Target, an IrrE N-terminal-like domain-containing protein from Candidatus Pacearchaeota: MGVYQGYQIFMRHHGKVIPLSLQEGHSGFFEVIRSIDIIAIGVNESLTQPEKVKTIIHEFVHLGIEREHIFGDYNSNPFNNMDKNDFTRYEENVESLTQDIYNCQPRFVEHIMQRFLRKD

Starting nanobody: QVQLQESGGGLVQAGGSLRLSCAVSGITFSSTSMYWYRQAPGKQRELVAIITPKGLILYADSAKGRFTISRDNTKNTVYLQMDNLKPEDTAVYYCNAEWRGTSYWGQGTQVTVSS

Here is the predicted structure of the unmutated complex.
Amino acid sequence: MGVYQGYQIFMRHHGKVIPLSLQEGHSGFFEVIRSIDIIAIGVNESLTQPEKVKTIIHEFVHLGIEREHIFGDYNSNPFNNMDKNDFTRYEENVESLTQDIYNCQPRFVEHIMQRFLRKD
Amino acid sequence: QVQLQESGGGLVQAGGSLRLSCAVSGITFSSTSMYWYRQAPGKQRELVAIITPKGLILYADSAKGRFTISRDNTKNTVYLQMDNLKPEDTAVYYCNAEWRGTSYWGQGTQVTVSS
Repeated sequence: MGVYQGYQIFMRHHGKVIPLSLQEGHSGFFEVIRSIDIIAIGVNESLTQPEKVKTIIHEFVHLGIEREHIFGDYNSNPFNNMDKNDFTRYEENVESLTQDIYNCQPRFVEHIMQRFLRKD
Repeated sequence: QVQLQESGGGLVQAGGSLRLSCAVSGITFSSTSMYWYRQAPGKQRELVAIITPKGLILYADSAKGRFTISRDNTKNTVYLQMDNLKPEDTAVYYCNAEWRGTSYWGQGTQVTVSS
């Protein structure tokens, strides 16, 4: 399943979840920092805990799908070169998968919350 | 060609502040991760801070809470604001860019913090 592949890649590459002040409507993103072998997920800090969990899952889905391209040249990555209609369709598919995982994988959801969002 | 030029270093008393700048040319700055490293005498060069094109920021533990990295894409410049400086912050500070798989370095700027 693509989300578990994304999670595994994230953890293998010293994954970090980082709270950020993002504009309204922006939940999060991932970035690969190749020179220090880090994958980082930025999460809008104003989100509720359930929304933060969904955001992290959403980025794991992206990582899983895009896995063959995330360590290559940015401009050659087909996921950075989609037209608007293809990008919208892609994001809708990622969101649909995210909702399915959130609703149907409660142990994974709890694991993400404990591992990345627990404040102690 | 790609050029990175640091400025803003100098001598400062402990507890003081400095703002480093790094002007960058010859790359697409807005799509480039920018880094600050430092190297104290007799030590290996260490990462201080990173700012990515999407605005994600990471700090080394020694810099958290005291240093602030920022960027101005209109000026192709990355900054490091250093507050509450300590003698152990004494080092040569280097600007670094990772662009299209290649790492580019400035010549460095000396920061000296006296007690």

The site is mostly strand and loop. On the target's strands, Ile18, Leu20, Phe29 and Ala40 form a hydrophobic patch, with Glu31 and Ile33 nearby and a loop carrying Arg34, Ser35 and Ile36 just beyond. The nanobody starts out touching the site mainly through CDR2.

All structures and binding effects described here come from computation, and none has been measured. Numbering runs sequentially along each chain and follows no antibody scheme. Every replacement is in the nanobody, and each variant is built on and compared with the reference, the best design up to that point.

## Position 101

p.Gly101Arg leaves predicted binding about the same. In CDR3, Gly101 only grazes target Arg34. The arginine packs against that residue and hydrogen-bonds to the backbone of target Phe71, but the two positive charges lie close together, which may cancel the benefit.

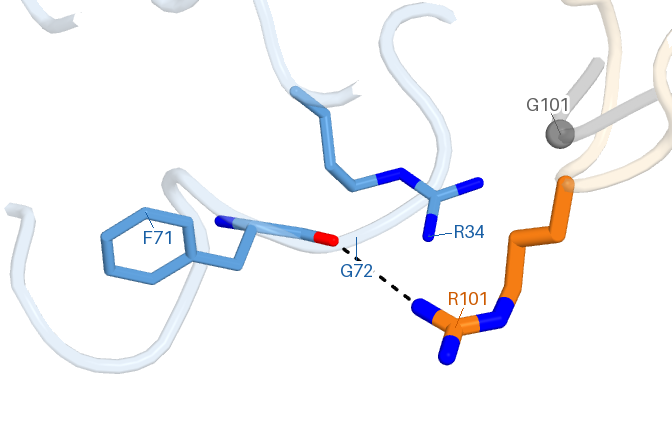
p.Gly101Arg with target Arg34, Phe71 and Gly72, showing the old side chain in gray, the new one in orange and the target in blue. Each close-up shows one of several predicted models, with close polar atoms joined by dashes; the description keeps to bonds found in a majority of the models.

## Positions 56 and 57

p.Leu56Phe/p.Ile57Leu is predicted to diminish binding. In CDR2, Leu56 rests on target Ile18, Phe29 and Ala40, while Ile57 has no consistent contact. The variant cannot be placed reliably on the target. A ring may be too bulky for the patch, although the two replacements are not separated here.

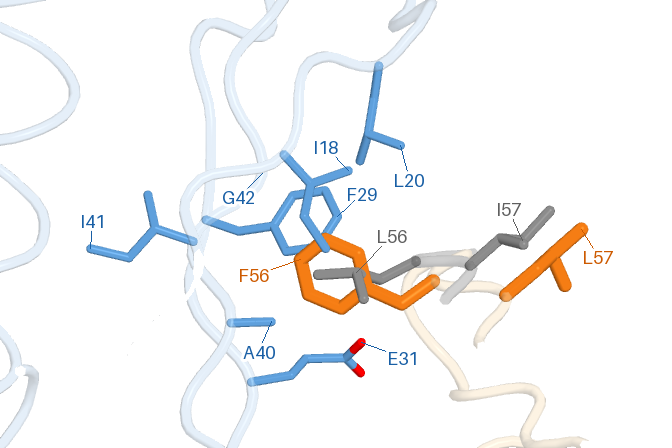
p.Leu56Phe/p.Ile57Leu with target Ile18, Leu20, Phe29 and Ala40.

## Position 57

With p.Ile57Lys, the modelled interaction gets stronger. The lysine merely brushes target Ile18, and nanobody Ile50 loses its packing on target Ile33, so the contacts do not explain the gain. This variant becomes the reference.

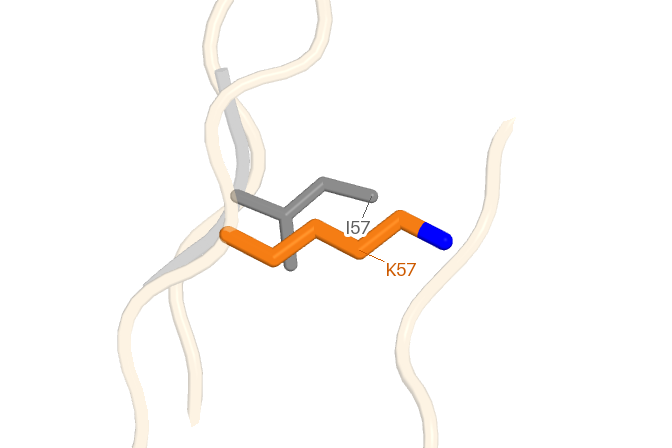
p.Ile57Lys, with no target residue near enough to be drawn.

## Positions 56 and 57

p.Leu56Phe/p.Lys57Ile is predicted to diminish binding sharply. In the reference, Leu56 touches target Ile18, Leu20, Phe29 and Ala40, whereas the variant has no dependable binding mode. Reverting position 57 gives up the previous gain, but the starting design docks with Ile57, so the lost pose points to Phe56.

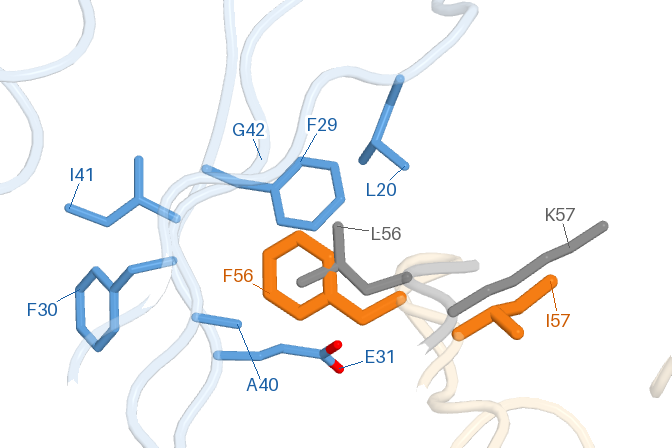
p.Leu56Phe/p.Lys57Ile with target Leu20, Phe29, Glu31 and Ala40.

## Position 58

p.Leu58Ile makes little difference to the modelled interaction. Both isomers pack on target Ile18, so this CDR2 contact seems indifferent to where the side chain branches. Leu58 stays.

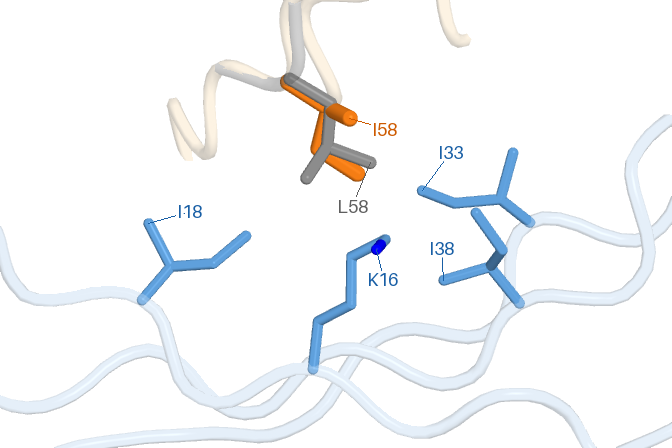
p.Leu58Ile with target Lys16, Ile18, Ile33 and Ile38.

## Positions 35 and 56

Under p.Tyr35Gly/p.Leu56Arg, the modelled interaction gets much weaker. In CDR1, Tyr35 packs on target Ile33 and hydrogen-bonds to target Ser35, and glycine has no side chain to do either. Arginine, meanwhile, brings a charge to the position where Leu56 meets the hydrophobic patch. No reliable pose emerges, and either replacement could be responsible.

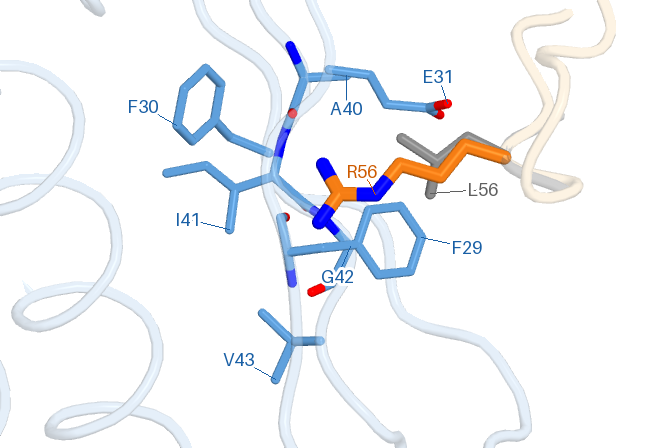
p.Leu56Arg, with the variant laid onto the earlier design's pose, beside target Phe29, Glu31, Ala40 and Gly42.

## Position 53

Predicted binding holds steady with p.Pro53Lys. Like the proline, this CDR2 lysine makes only glancing contact with target Glu31, and no salt bridge forms. Elsewhere, nanobody Leu47 gains packing on target Ile36 and nanobody Glu98 loses packing on target Ser35. Pro53 is kept.

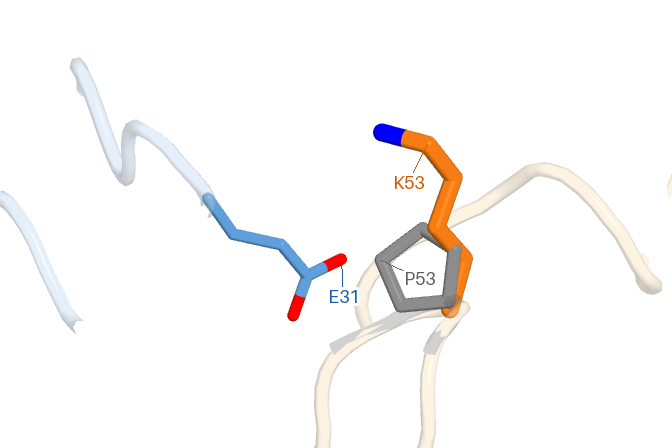
p.Pro53Lys with target Glu31.

## Position 57

p.Lys57Glu is predicted to diminish binding. Both side chains just skim target Ile18, so direct contacts offer no explanation. The reversal of charge may matter at longer range.

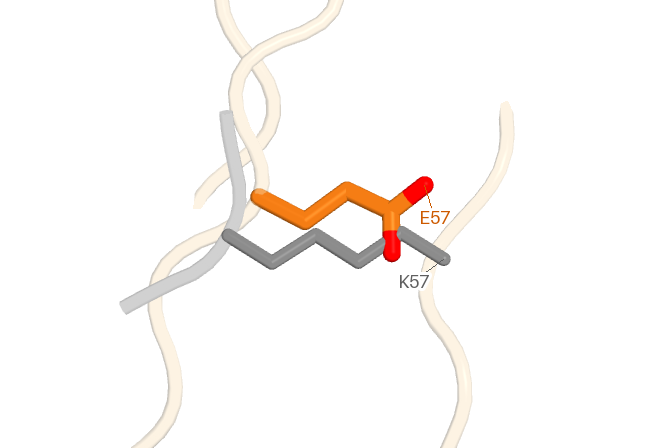
p.Lys57Glu, with no target residue near enough to be drawn.

## Position 54

p.Lys54Arg has no clear effect on predicted binding. Either CDR2 residue packs on target Phe29 and Glu31 and hydrogen-bonds to Glu31 through its own backbone. Arginine adds a salt bridge to Glu31, while nanobody Glu98 loses its packing on target Ser35. The reference is unchanged.

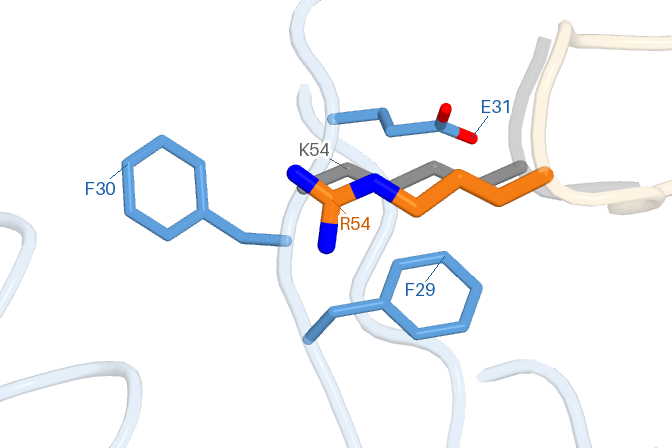
p.Lys54Arg with target Phe29, Phe30 and Glu31.

## Position 57

The replacement p.Lys57Tyr makes the modelled interaction weaker. Lysine's light touch on target Ile18 gives way to an uncertain pose, so no new contacts can be read. Isoleucine, glutamate and tyrosine all trail lysine, which suggests that positive charge helps here.

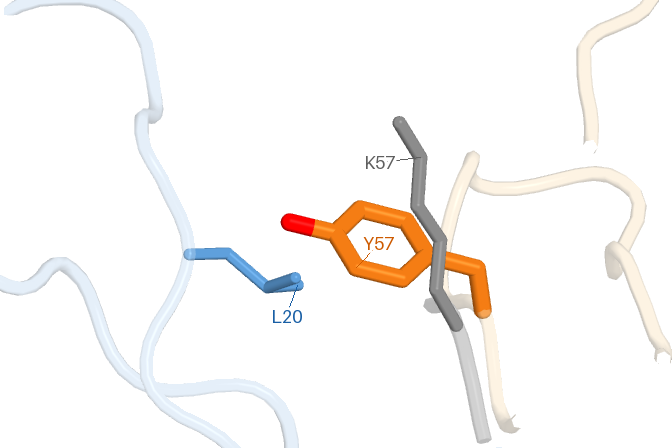
p.Lys57Tyr with target Leu20.

## Positions 54 and 56

Together, p.Lys54Arg/p.Leu56Ile are predicted to boost binding. Arg54 keeps the lysine's contacts with target Phe29 and Glu31. Ile56 still packs on target Ile18, Phe29 and Ala40 but trades Leu20 for Gly42, and nanobody Ile50 regains target Ile33.

Since Arg54 alone was neutral, the likelier source is a better fit of the β-branched isoleucine against the strands, though the two may cooperate. Both replacements enter the reference.

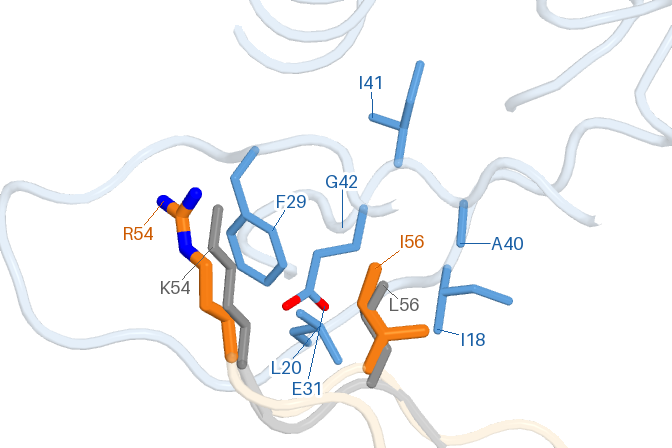
p.Lys54Arg/p.Leu56Ile with target Ile18, Phe29, Glu31, Ala40 and Gly42.

## Position 35

After p.Tyr35Glu, the modelled interaction gets stronger. Glutamate keeps the hydrogen bond to target Ser35 and gives up the ring's packing on target Ile33, which nanobody Leu58 now touches. Nanobody Glu98 forms a salt bridge with target Arg34, although its packing on Ser35 and that of Ile56 on target Gly42 are lost.

A carboxylate is a good acceptor for a serine hydroxyl and may also suit a loop that carries an arginine. Glu35 is carried forward.

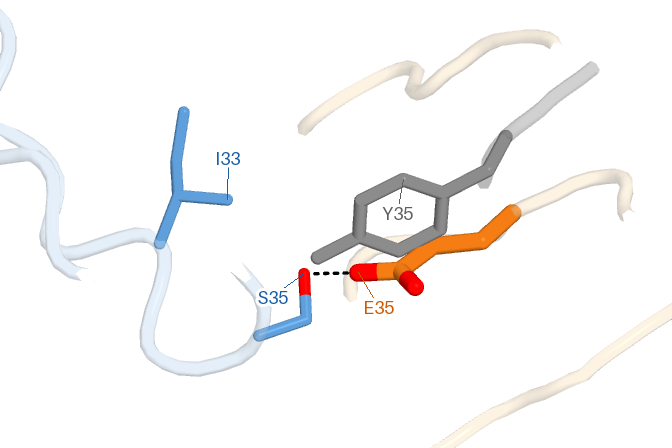
p.Tyr35Glu with target Ile33 and Ser35.

## Position 101

p.Gly101Asp leaves the modelled interaction essentially level. Where glycine hardly reaches target Arg34, aspartate forms a salt bridge with it, but also comes close to the negative charge of target Asp73. Attraction and repulsion plausibly offset each other, and the reference keeps Gly101.

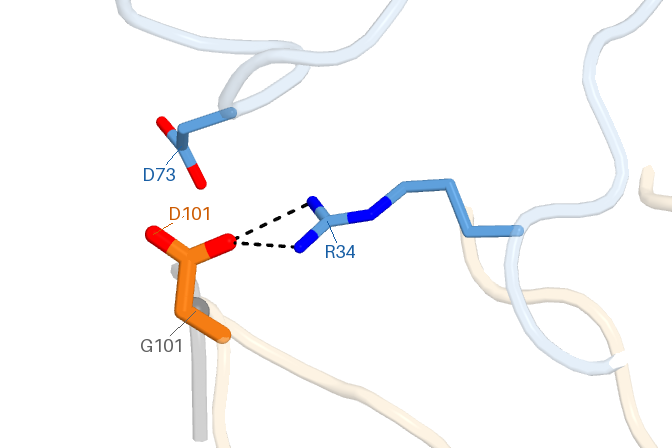
p.Gly101Asp with target Arg34 and Asp73.

## Position 33

p.Ser33Thr is predicted to boost binding. Neither residue makes lasting contact with the target, so any effect is presumably indirect, perhaps through the extra methyl group steadying CDR1. Thr33 joins the reference.

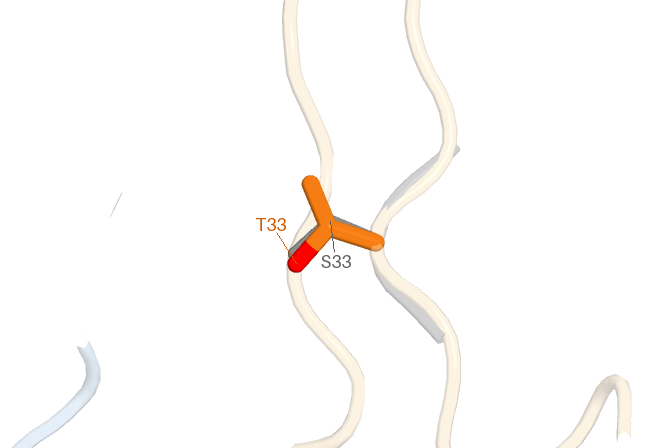
p.Ser33Thr, with no target residue near enough to be drawn.

## Positions 32 and 101

The pair p.Thr32Ser/p.Gly101Asp makes the modelled interaction stronger. Position 32, in CDR1, has no regular target contact before or after. Gly101 only grazes target Asp73, whereas Asp101 packs on Asp73 and Tyr74 and hydrogen-bonds to the Tyr74 backbone, despite the nearby like charge.

Nanobody Arg100 also gains target Tyr74 as nanobody Ser31 loses it. Leu58 reaches target Lys16, and the salt bridge from Glu98 to target Arg34 disappears. Asp101 alone was neutral before Thr33 arrived, and Ser32 is untested alone, so neither can take the credit. Both are retained.

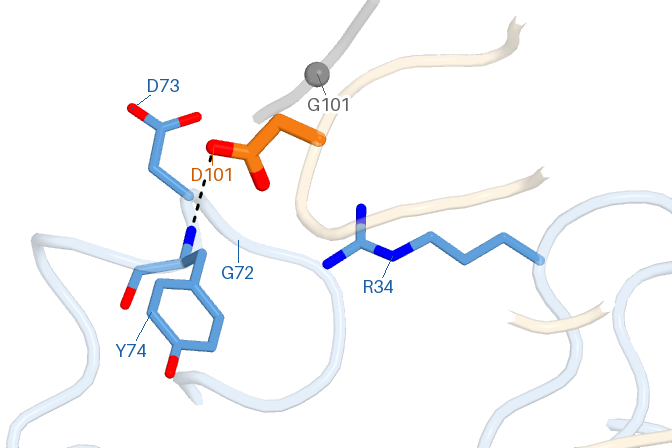
p.Gly101Asp with target Arg34, Gly72, Asp73 and Tyr74.

## Position 54

Going back with p.Arg54Lys barely moves predicted binding. Lysine loses the salt bridge to target Glu31 and a hydrogen bond to the backbone of target Phe30. It keeps the packing on Phe29 and Glu31 and its own backbone bond to Glu31, so these shared contacts seem to matter more. Arg54 remains.

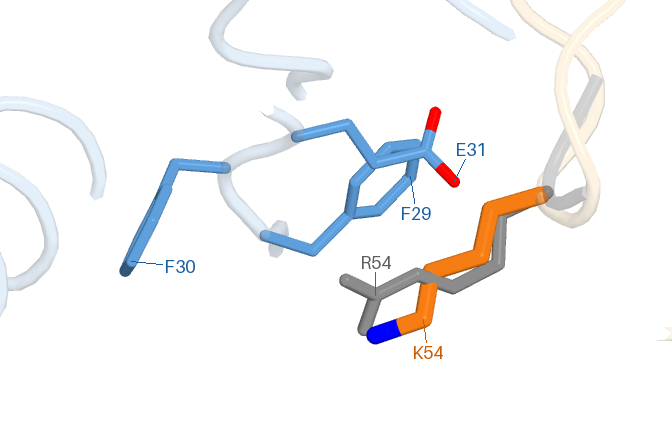
p.Arg54Lys with target Phe29, Phe30 and Glu31.

## Position 52

With p.Thr52Val, the modelled interaction gets weaker. Valine is close to threonine in shape and still packs on target Glu31 and Ile33, but it lacks the hydroxyl that hydrogen-bonds to Glu31. Nearby in CDR2, Arg54 loses its packing and backbone bond with Glu31, and Leu58 leaves target Lys16.

New contacts from Ile56 to target Leu20 and Gly42 do not compensate. The hydroxyl appears to anchor this part of the loop, and Thr52 is kept.

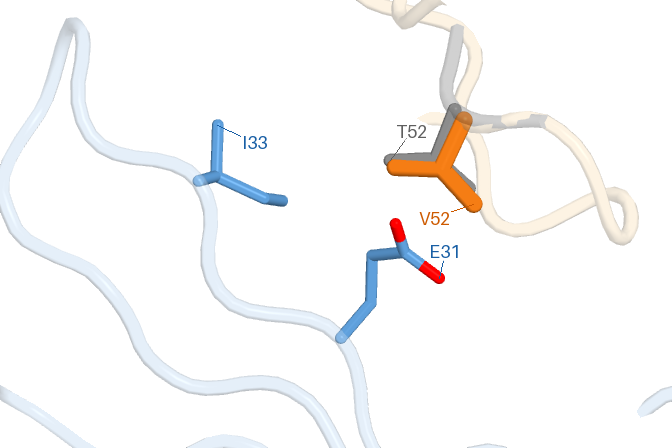
p.Thr52Val with target Glu31 and Ile33.

## Positions 35 and 56

p.Glu35Tyr/p.Ile56Pro is predicted to diminish binding greatly. Tyr35 keeps the hydrogen bond to target Ser35 and adds packing on Ile33 and Ser35. Pro56 touches target Leu20 and Phe29 in place of Phe29 and Ala40. Nanobody Thr52 stops packing on target Glu31, while Glu98 gains packing on target Arg34.

Restoring tyrosine undoes an earlier gain, and proline may distort the CDR2 backbone, but their shares of the loss are unknown. Neither is kept.

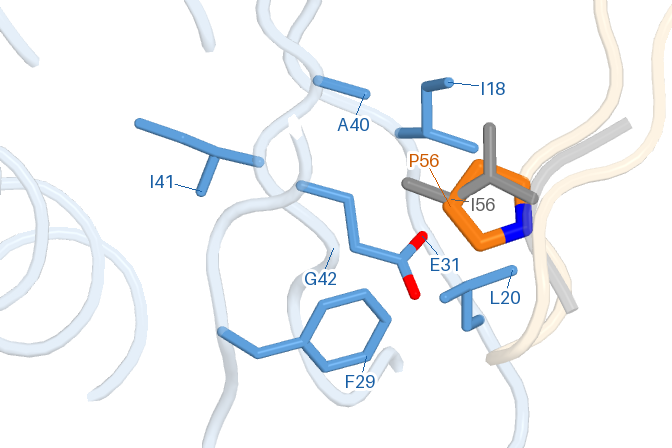
p.Ile56Pro with target Ile18, Leu20, Phe29 and Ala40.

## The resulting design

The best design overall carries p.Thr32Ser/p.Ser33Thr/p.Tyr35Glu/p.Lys54Arg/p.Leu56Ile/p.Ile57Lys/p.Gly101Asp. Its interface is modelled with confidence, and its predicted binding is far stronger than that of the starting nanobody.

Final sequence: QVQLQESGGGLVQAGGSLRLSCAVSGITFSSSTMEWYRQAPGKQRELVAIITPRGIKLYADSAKGRFTISRDNTKNTVYLQMDNLKPEDTAVYYCNAEWRDTSYWGQGTQVTVSS

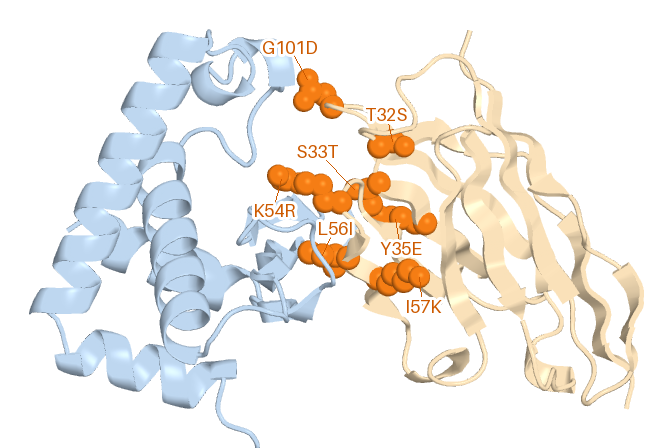
The whole final complex, with the target in pale blue, the nanobody in pale orange and side chains that differ from the start as orange spheres.

## What the target favors

The predictions favor an interface centered on CDR2. Position 52 needs a small hydroxyl-bearing side chain to bond with target Glu31, and position 54 takes either lysine or arginine against target Phe29 and Glu31. Position 56 suits a branched aliphatic residue, probably isoleucine, on target Phe29 and Ala40. Leucine and isoleucine do equally well at 58, while nanobody Leu47 and Ile50 cover target Ile36 and, for Ile50, Ile33.

Around this core, the models prefer glutamate at 35 facing target Ser35, and both lysine at 57 and threonine at 33 despite their having little or no direct contact. Asp101, favored only in the variant that also brings Ser32, joins Arg100 on target Tyr74.

The predictions argue against removing the hydroxyl at 52 and against glutamate or tyrosine at 57. Phenylalanine, arginine and proline at 56, and glycine at 35, are also best avoided, though each appears only alongside another replacement. An added salt bridge, as at 54 or 101, is not in itself enough to boost predicted binding.